# Side-chain substitutions in a minibinder against a DUF86 protein

The starting design was a 91-residue minibinder, modelled with its second, third and fourth helices against a largely helical patch of its target, a DUF86 domain-containing protein from an unclassified Methanoregula. All structures and binding effects described here were computed, and none was measured experimentally.

Target sequence: MIPISSHNLREPLNRILEESARVADLVRDKTFEEFVQEPATYATVVSCIQRIDEAAHGIPTIVRVKYALLPWNEIAALKAEFMEADAHLRPRVVWKISTEALPRIRPLVESLIDEIEK

Starting design: SEEEEKLVEEAEEFLEELEKESKGLDDAEKEKFYRKKPSEFADHLAEKGLEDASADELIKIAKKLKKKHPNFKVFFDYFIEQVKKVDAPNQ

Backbone model:
């Protein structure tokens, strides 16, 4: 028996993983001060976070009900977290997403992808 | 509407199986059983054309089914709760 279409979930989840891995590479071995002084790196990380948020919002509600173990609320709020921050705080929020939230979310997404591919 | 009535009828197929599987369970066993079933119901609804349904549409259908089938109130309350839980605003 085939579950809810894996096509509705596999592509967005893979996108979340790919963009998360790219963020990890971009911030690897950096301090916050180095990060904010590299405008191209900062802009690329922001773009990755936006694509993660977009991918999460593309997952249908019914699919999220099926896989409620993921913190869908947290993943779907990533863009709002930095967009709602005051401009002078925004780089710190982007940094925190990149170095704390995404590494926490990543293994949960990997586990779900493994479950779907069985 | 006529479209809604068709979807309700198709969702009722799931209730027939739910009734069969829960036969003989006491109240505590039924609650435990129903907690595992929202994901299976989601699969069923997706097969019946609700794959892209919004949270509001899913809740509307579940409330209609709950009213029609009060013996499944606990199950539909759990399903509605799960829909609301995963449907955080993106603001």
């Amino acid at each position: 028996m085939i579950p809810i279409s894996s096509h509705n979930l596999r592509e967005p989840l893979n996108r979340i993983l790919e963009e998360s891995a790219r963020v990890a590479d971009l911030v690897r071995d950096k301090t916050f001060e180095e990060f904010v002084q590299e405008p191209a790196t900062y802009a690329t990380v922001v773009s990755c976070i936006q694509r993660i948020d977009e991918a999460a919002h593309g997952i249908p509600t019914i699919v999220r009900v099926k896989y409620a173990l993921l913190p869908w609320n947290e993943i779907a709020a990533l863009k709002a977290e930095f967009m709602e921050a005051d401009a002078h705080l925004r780089p710190r929020v982007v940094w925190k997403i990149s170095t704390e939230a995404l590494p926490r979310i990543r293994p949960l997404v990997e586990s779900l992808i493994d479950e779907i591919e069985k | 509407s006529e479209e809604e009535e068709k979807l309700v009828e198709e969702a009722e197929e799931f209730l027939e199986e739910l009734e069969k599987e829960s036969k003989g369970l006491d109240d505590a066993e039924k609650e435990k059983f129903y907690r595992k079933k929202p994901s299976e119901f989601a699969d069923h609804l997706a097969e019946k054309g609700l794959e892209d349904a919004s949270a509001d549409e899913l809740i509307k259908i579940a409330k209609k089914l709950k009213k029609k089938h009060p013996n499944f109130k606990v199950f539909f309350d759990y399903f509605i709760e799960q829909v609301k839980k995963v449907d955080a605003p993106n603001q």

On binder helix 2, Ser39 and Asp43 lay against target Lys66, with Asp43 forming a salt bridge, while Ala42 rested on target Ile62. Leu58 of helix 3 covered target Thr61 and Ile62. On helix 4, Val83 met target Val65, and Val86 sat among target Arg64, Val65, Ala68 and Trp72, its backbone hydrogen-bonded to Arg64. Binder Lys85 reached target Asn73 through a backbone hydrogen bond, and Ala88 touched the same residue from the following loop.

Each mutant was built from, and compared with, the best design so far, called the parent sequence. All substitutions were in the binder.

## 1. Ala42→Tyr/Val83→Ile

The mutant Ala42→Tyr/Val83→Ile came out behind in the prediction and was dropped. In the parent sequence, Ala42 had rested on target Ile62 and Val83 on target Val65, but the mutant could not be placed reliably on the target. Both side chains grew, so crowding was a plausible cause, although neither could be singled out.

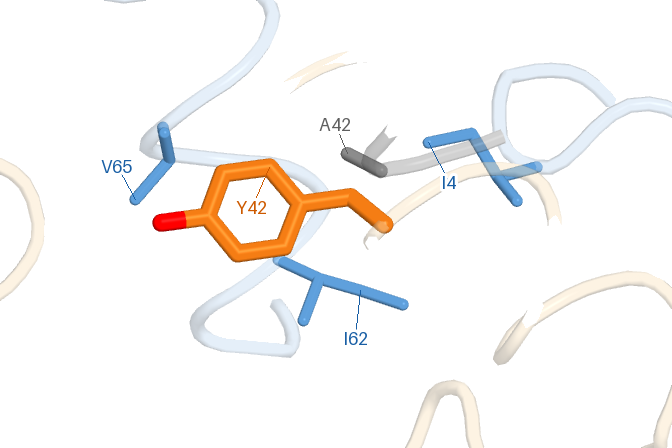
Ala42→Tyr near target Ile4, Ile62 and Val65, with the old side chain gray, the new one orange and target residues blue, as in all close-ups. Each close-up shows one of several predicted models, with close polar atoms joined by dashes; the description keeps to bonds found in a majority of the models.

## 2. Gln82→Thr

Gln82→Thr was predicted to strengthen binding. On helix 4, the glutamine had only grazed target Val65 and Ala68, whereas threonine settled against Val65, and binder Phe79 joined it there. A short, branched side chain bearing a methyl group probably suited this nonpolar surface better than a flexible amide. Thr82 entered the parent sequence.

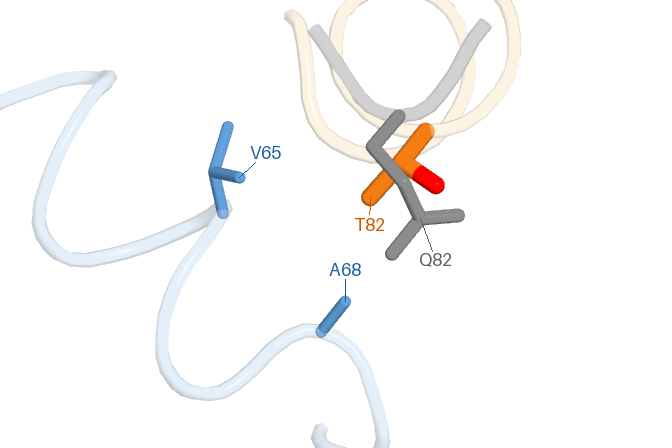
Gln82→Thr beside target Val65 and Ala68.

## 3. Leu58→Ile

Leu58→Ile left predicted binding essentially unchanged. The leucine on helix 3 now lay only against target Thr61; isoleucine also reached Ile62, as did binder Leu45. However, binder Thr82 lost its contact with target Val65, and Lys85 its backbone hydrogen bond to target Asn73. Gains and losses may have cancelled, and leucine was retained.

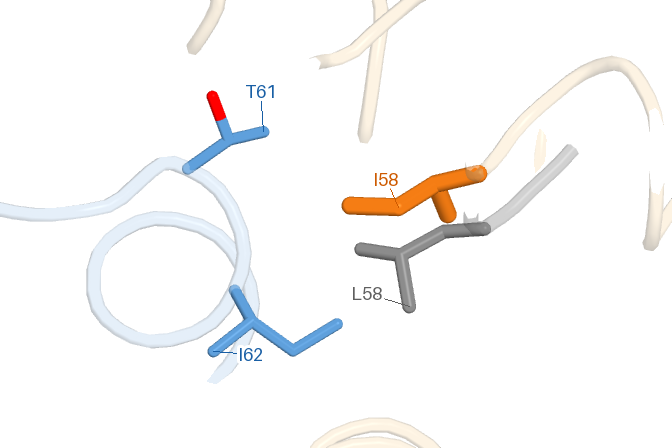
Leu58→Ile with target Thr61 and Ile62.

## 4. Gln91→Asn

Shortening the last residue through Gln91→Asn was expected neither to help nor to hurt. Glutamine had leaned on target Ala80, while asparagine found no lasting partner; elsewhere, binder Leu58 regained target Ile62. The tip of the chain appeared to contribute little, and the parent sequence stood.

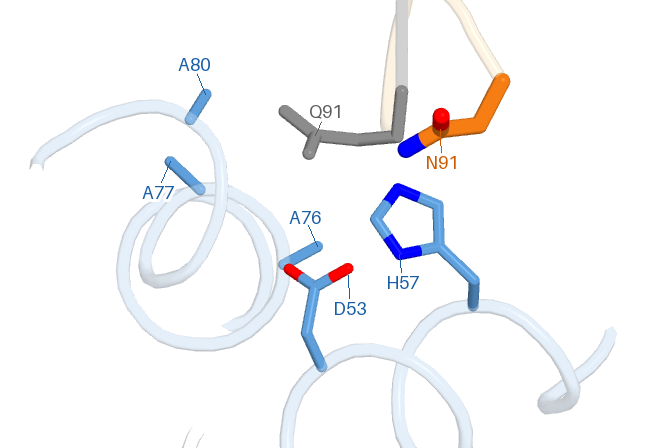
Gln91→Asn near target His57, Ala76, Ala77 and Ala80.

## 5. Ala42→Glu/Leu45→Tyr

Ala42→Glu/Leu45→Tyr fell far behind in the prediction and was discarded. On helix 2 of the parent sequence, Ala42 fitted against target Val65 and Lys66, and Leu45 skimmed target Ile62. No dependable binding arrangement emerged for the mutant. Glutamate might have paired with Lys66, but it also brought bulk and charge beside a valine, and the larger tyrosine could have added to the crowding.

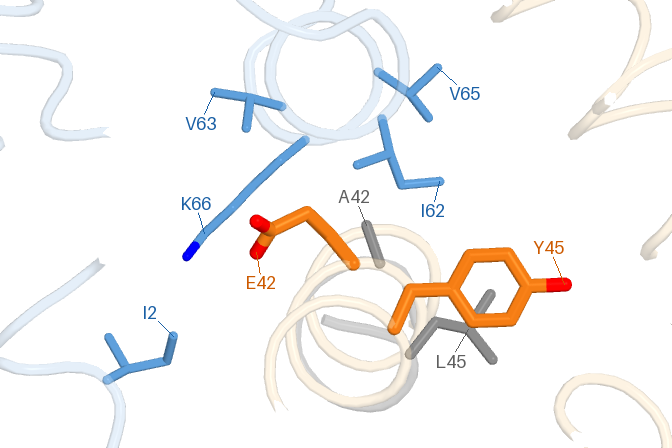
Ala42→Glu/Leu45→Tyr with target Ile62, Val65 and Lys66.

## 6. Lys85→Arg

The prediction hardly distinguished Lys85→Arg from the parent sequence. Lysine had made a backbone hydrogen bond to target Asn73, whereas arginine merely brushed Asn73 and Ala68, and binder Leu58 picked up target Ile62. The exchange preserved the positive charge on helix 4, and the lost bond seemed to cost little. Lysine stayed.

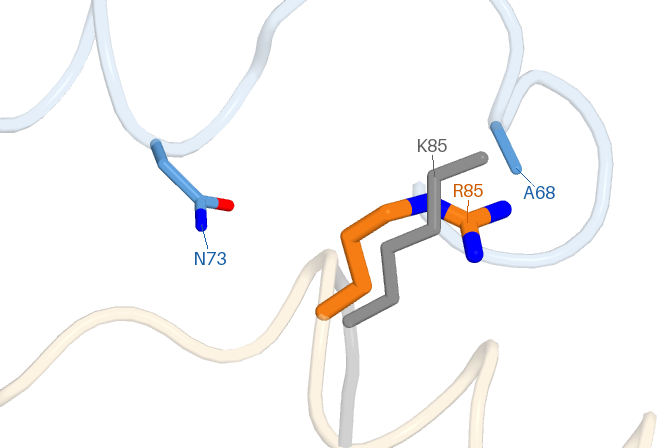
Lys85→Arg next to target Ala68 and Asn73.

## 7. Ser39→Gln/Lys85→Asn

Ser39→Gln/Lys85→Asn was predicted to weaken binding and was not kept. Serine on helix 2 had both touched target Lys66 and hydrogen-bonded to its backbone; glutamine preserved only the touch. Asn85 maintained the backbone bond to target Asn73. Binder Phe79 left target Val65, although Leu58 gained target Ile62. Looser packing around Val65 may have mattered, but the cost could not be assigned to either substitution.

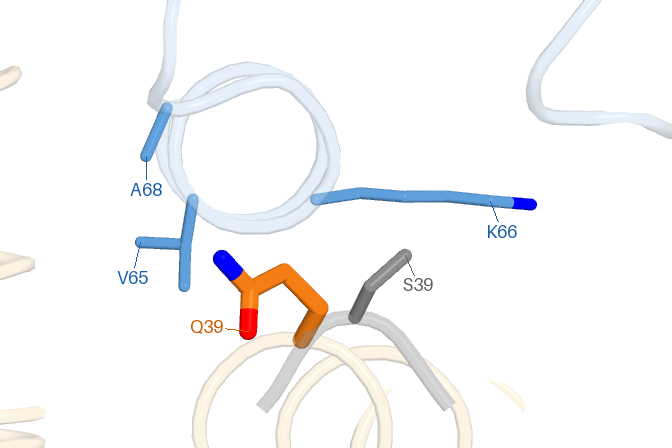
Ser39→Gln near target Val65, Lys66 and Ala68.

## 8. Ser39→Ala/Glu51→Tyr

With Ser39→Ala/Glu51→Tyr, the mutant came out ahead in the prediction and became the parent sequence. Alanine stayed against target Lys66 without serine's hydrogen bond. In the loop after helix 2, Glu51 had scarcely reached target Pro60 and Ile62, but tyrosine lay against His7, Pro60 and Val63. Binder Leu58 also gained target Ile62. An aromatic ring covering this largely nonpolar patch was an attractive explanation, though the two substitutions were never separated.

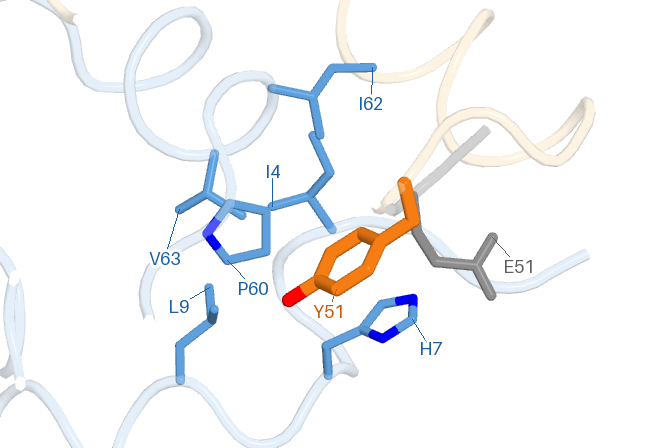
Glu51→Tyr among target residues including His7, Pro60 and Val63.

## 9. Val86→Gln

On its own, Val86→Gln was expected to hurt binding. At the end of helix 4, glutamine kept valine's backbone hydrogen bond to target Arg64 and its contacts with Arg64, Ala68 and Trp72, but lost Val65. A new hydrogen bond to the Ala68 backbone, and a contact between binder Pro89 and target Ala76, did not compensate. The site appeared to prefer a compact hydrophobic group, and valine was retained.

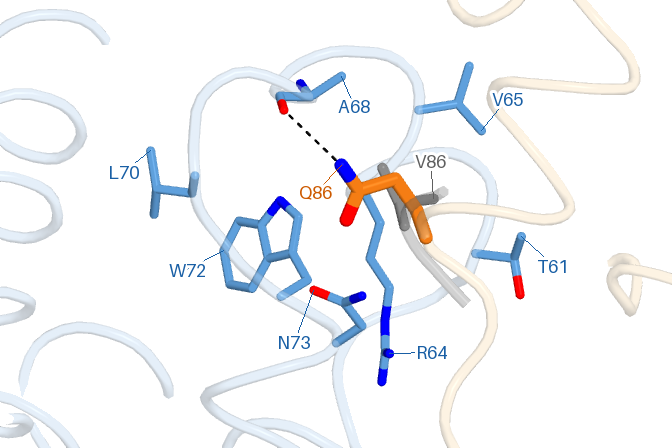
Val86→Gln with target Arg64, Val65, Ala68 and Trp72.

## 10. Glu47→Asp

Predicted binding stayed level after Glu47→Asp. The glutamate on helix 2 had made glancing contact with target Met1, Ile2 and Pro3, and the shorter aspartate grazed only Met1. With the charge preserved and the contacts marginal, there was probably little to lose. The substitution was not adopted.

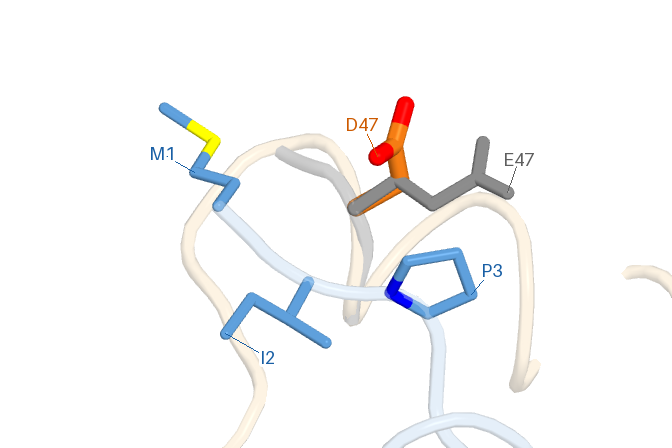
Glu47→Asp beside target Met1, Ile2 and Pro3.

## 11. Tyr51→Trp/Ser54→Leu

The loop mutant Tyr51→Trp/Ser54→Leu trailed the parent sequence in the prediction and was set aside. Tyrosine's packing on target His7, Pro60 and Val63 gave way to faint tryptophan contacts with Pro60 and Ile62. Leu54, like serine, hardly reached target Thr61. Binder Ala42 gained target Ile62, but Ala46 lost it, and Val83 lost target Val65. The larger ring may have fitted poorly, although an effect of the leucine could not be excluded.

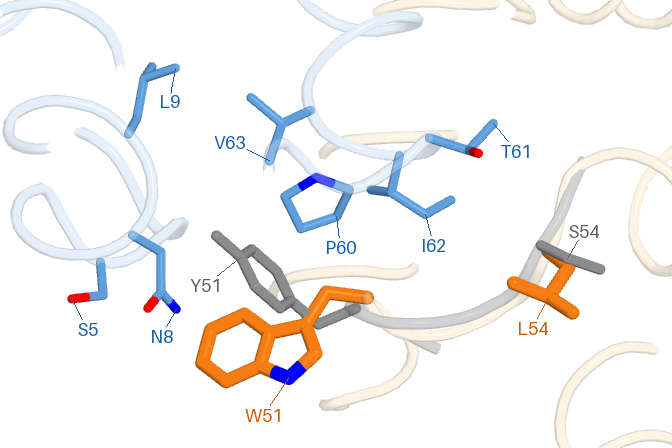
Tyr51→Trp/Ser54→Leu near target Pro60, Thr61, Ile62 and Val63.

## 12. Ala39→Pro

Ala39→Pro made no appreciable difference to predicted binding. Proline rested on target Lys66 just as alanine had. Although proline often disrupts helices, it was apparently tolerated here, perhaps because it is also compact and nonpolar. Alanine remained in the parent sequence.

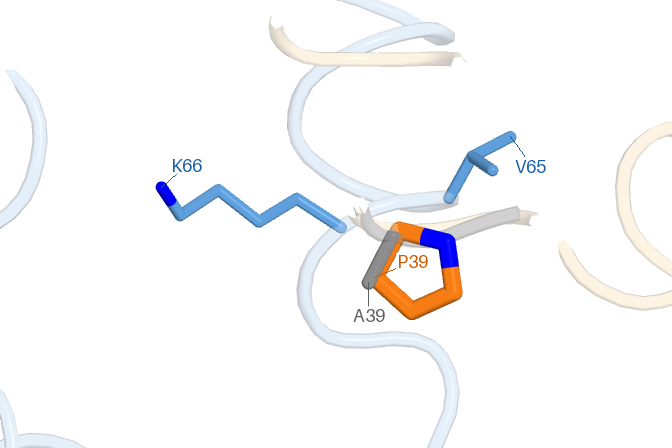
Ala39→Pro beside target Val65 and Lys66.

## 13. Ala42→Gln/Glu47→Pro

Ala42→Gln/Glu47→Pro was predicted to weaken binding severely and was rejected. Ala42 had nestled against target Val65 and Lys66, with Glu47 at the fringe of target Met1, Ile2 and Pro3, but the mutant's position on the target was uncertain. Proline could have distorted helix 2. Even so, every mutant with a larger residue at position 42 had now lost a well-defined placement, suggesting limited room there.

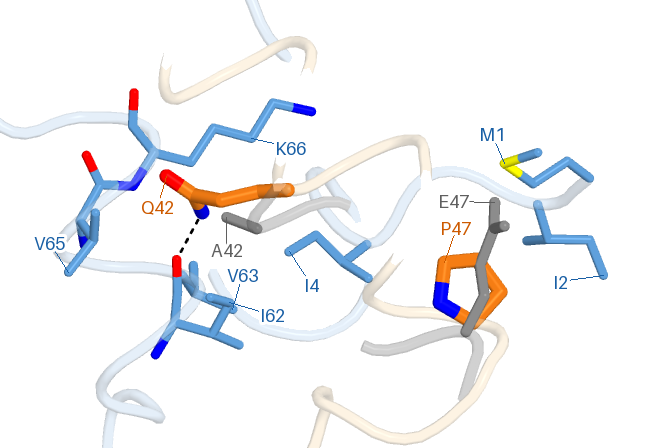
Ala42→Gln/Glu47→Pro with target Met1, Ile2, Ile62, Val65 and Lys66.

## 14. Val86→Glu/Pro89→Asn

The prediction placed Val86→Glu/Pro89→Asn behind the parent sequence, which was kept. Glutamate still touched target Arg64 and Val65, but gave up Ala68, Trp72 and the backbone hydrogen bond, and formed no salt bridge with Arg64. In the terminal loop, Asn89 met target Asn73 where proline had lacked a stable partner, while binder Ala46 lost target Ile62. Despite the second substitution, the result agreed with Val86→Gln in suggesting that long polar groups suited position 86 poorly.

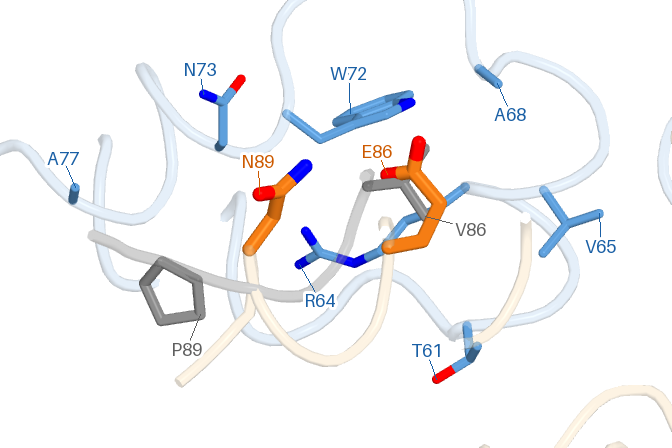
Val86→Glu/Pro89→Asn near target Arg64, Val65, Ala68, Trp72 and Asn73.

## 15. Pro38→Tyr/Thr82→Ser

Together, Pro38→Tyr/Thr82→Ser were expected to hurt binding, and neither was carried forward. Pro38 on helix 2 had brushed target Val65, whereas tyrosine made no persistent contact. Serine, lacking threonine's methyl group, only skimmed Val65. Binder Ala42 shifted from Val65 to target Ile62, and Gln91 reached target Ala80. Thinner coverage of Val65 offered a likely explanation, with either substitution possibly responsible.

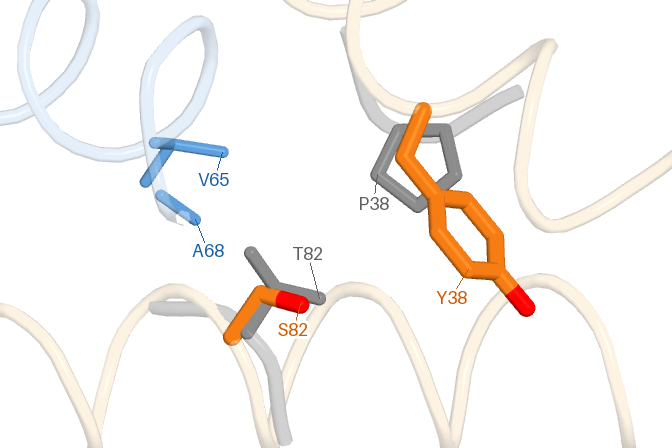
Pro38→Tyr/Thr82→Ser with target Val65 and Ala68.

## 16. Lys85→Arg

Repeated in the newer parent sequence, Lys85→Arg came out level in the prediction. By now lysine itself only grazed target Ala68 and Asn73, and arginine did the same, consistent with a peripheral position. Binder Pro89 gained a backbone hydrogen bond to target His57, while Leu58 lost target Ile62. The parent sequence was unchanged.

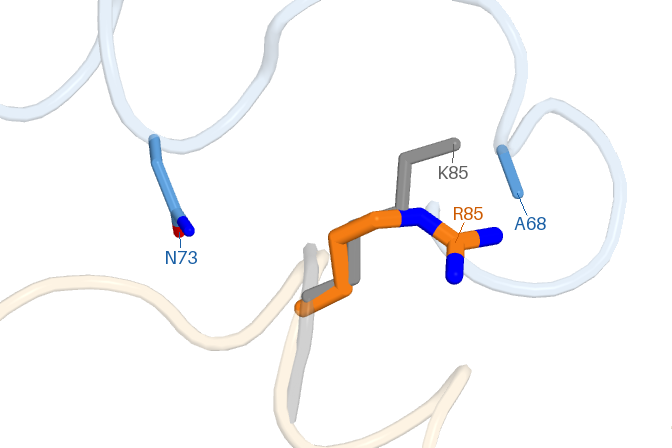
Lys85→Arg beside target Ala68 and Asn73.

## 17. Ala88→Pro

Ala88→Pro was expected to help binding and was carried forward. In the terminal loop, alanine had retained only a slight contact with target Asn73, whereas the proline ring sat against it. The neighboring binder residue, Asp87, also came to rest on target Thr61. Because proline restricts backbone rotation, it may have held the loop in a shape that suited both contacts.

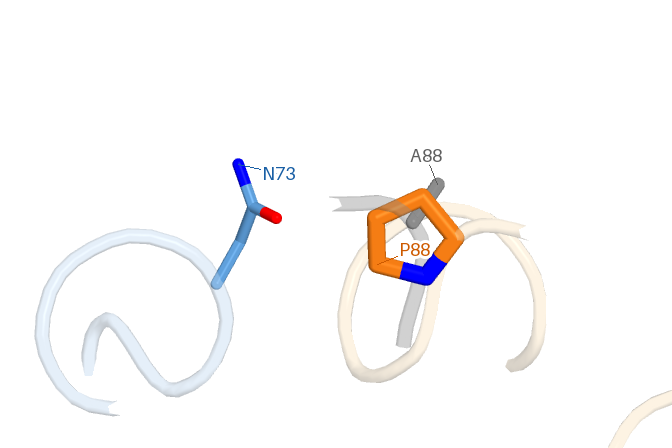
Ala88→Pro next to target Asn73.

## 18. Ala55→Leu

For Ala55→Leu, weaker binding was predicted, so alanine was kept. Both residues, at the start of helix 3, made only marginal contact with target Thr61. The added hydrophobic bulk gained no packing on the target, but the contacts did not explain the decline.

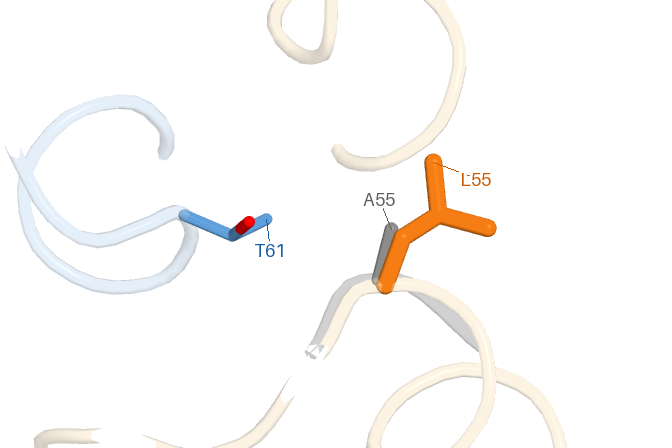
Ala55→Leu near target Thr61.

## 19. Lys85→Arg

In the parent sequence containing Pro88, Lys85→Arg again had a neutral predicted effect. Arginine hydrogen-bonded to the backbone of target Ala68, where lysine had lightly touched Ala68 and Asn73. A bond at the edge of the interface competes with water, which may explain why it brought no benefit. Lysine was retained.

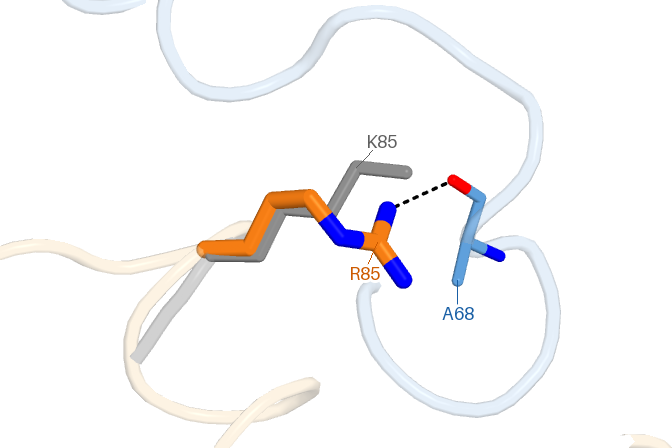
Lys85→Arg with target Ala68.

## The final design and the preferences of the target

The best design overall carried Ser39→Ala/Glu51→Tyr/Gln82→Thr/Ala88→Pro. It came out far ahead of the starting design in the prediction, and its interface was modelled with confidence.

Final design: SEEEEKLVEEAEEFLEELEKESKGLDDAEKEKFYRKKPAEFADHLAEKGLYDASADELIKIAKKLKKKHPNFKVFFDYFIETVKKVDPPNQ

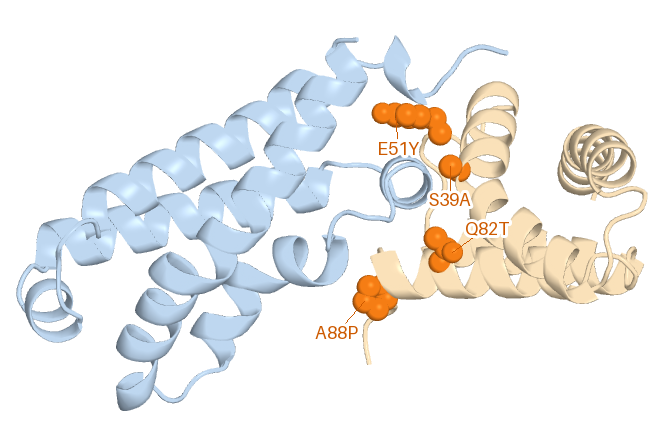
The whole final complex, with the target pale blue, the binder pale orange and side chains that differ from the start as orange spheres.

The predictions favored close, mostly nonpolar coverage of target Ile62 and Val65. Binder Leu45, Ala46 and Leu58 covered the former, with isoleucine an equal alternative at position 58, while Ala42, Phe79, Thr82, Val83 and Val86 surrounded the latter. The clearest evidence was for short, branched side chains on helix 4: threonine outperformed glutamine at position 82, as did valine at position 86, where it also met target Arg64, Ala68 and Trp72. Alanine appeared best suited to position 42, although its replacements always came with a second substitution.

Around this center, the favored design placed Tyr51 over target Ile4, His7, Pro60 and Val63, a small residue at position 39 against target Lys66, and a rigid Pro88 against target Asn73. Acidic residues met the target's positive charges, with binder Asp43 paired to Lys66 and Asp87 to Arg64, the latter also hydrogen-bonding to Thr61; neither aspartate was varied. Conservative exchanges at binder positions 47, 85 and 91 mattered little.

The predictions argued against long polar residues at position 86 and leucine at position 55. Less directly, from paired substitutions, they discouraged larger residues at position 42, tryptophan at 51, serine at 82 and proline at 47. Snug packing was generally favored over extra bulk or an additional hydrogen bond.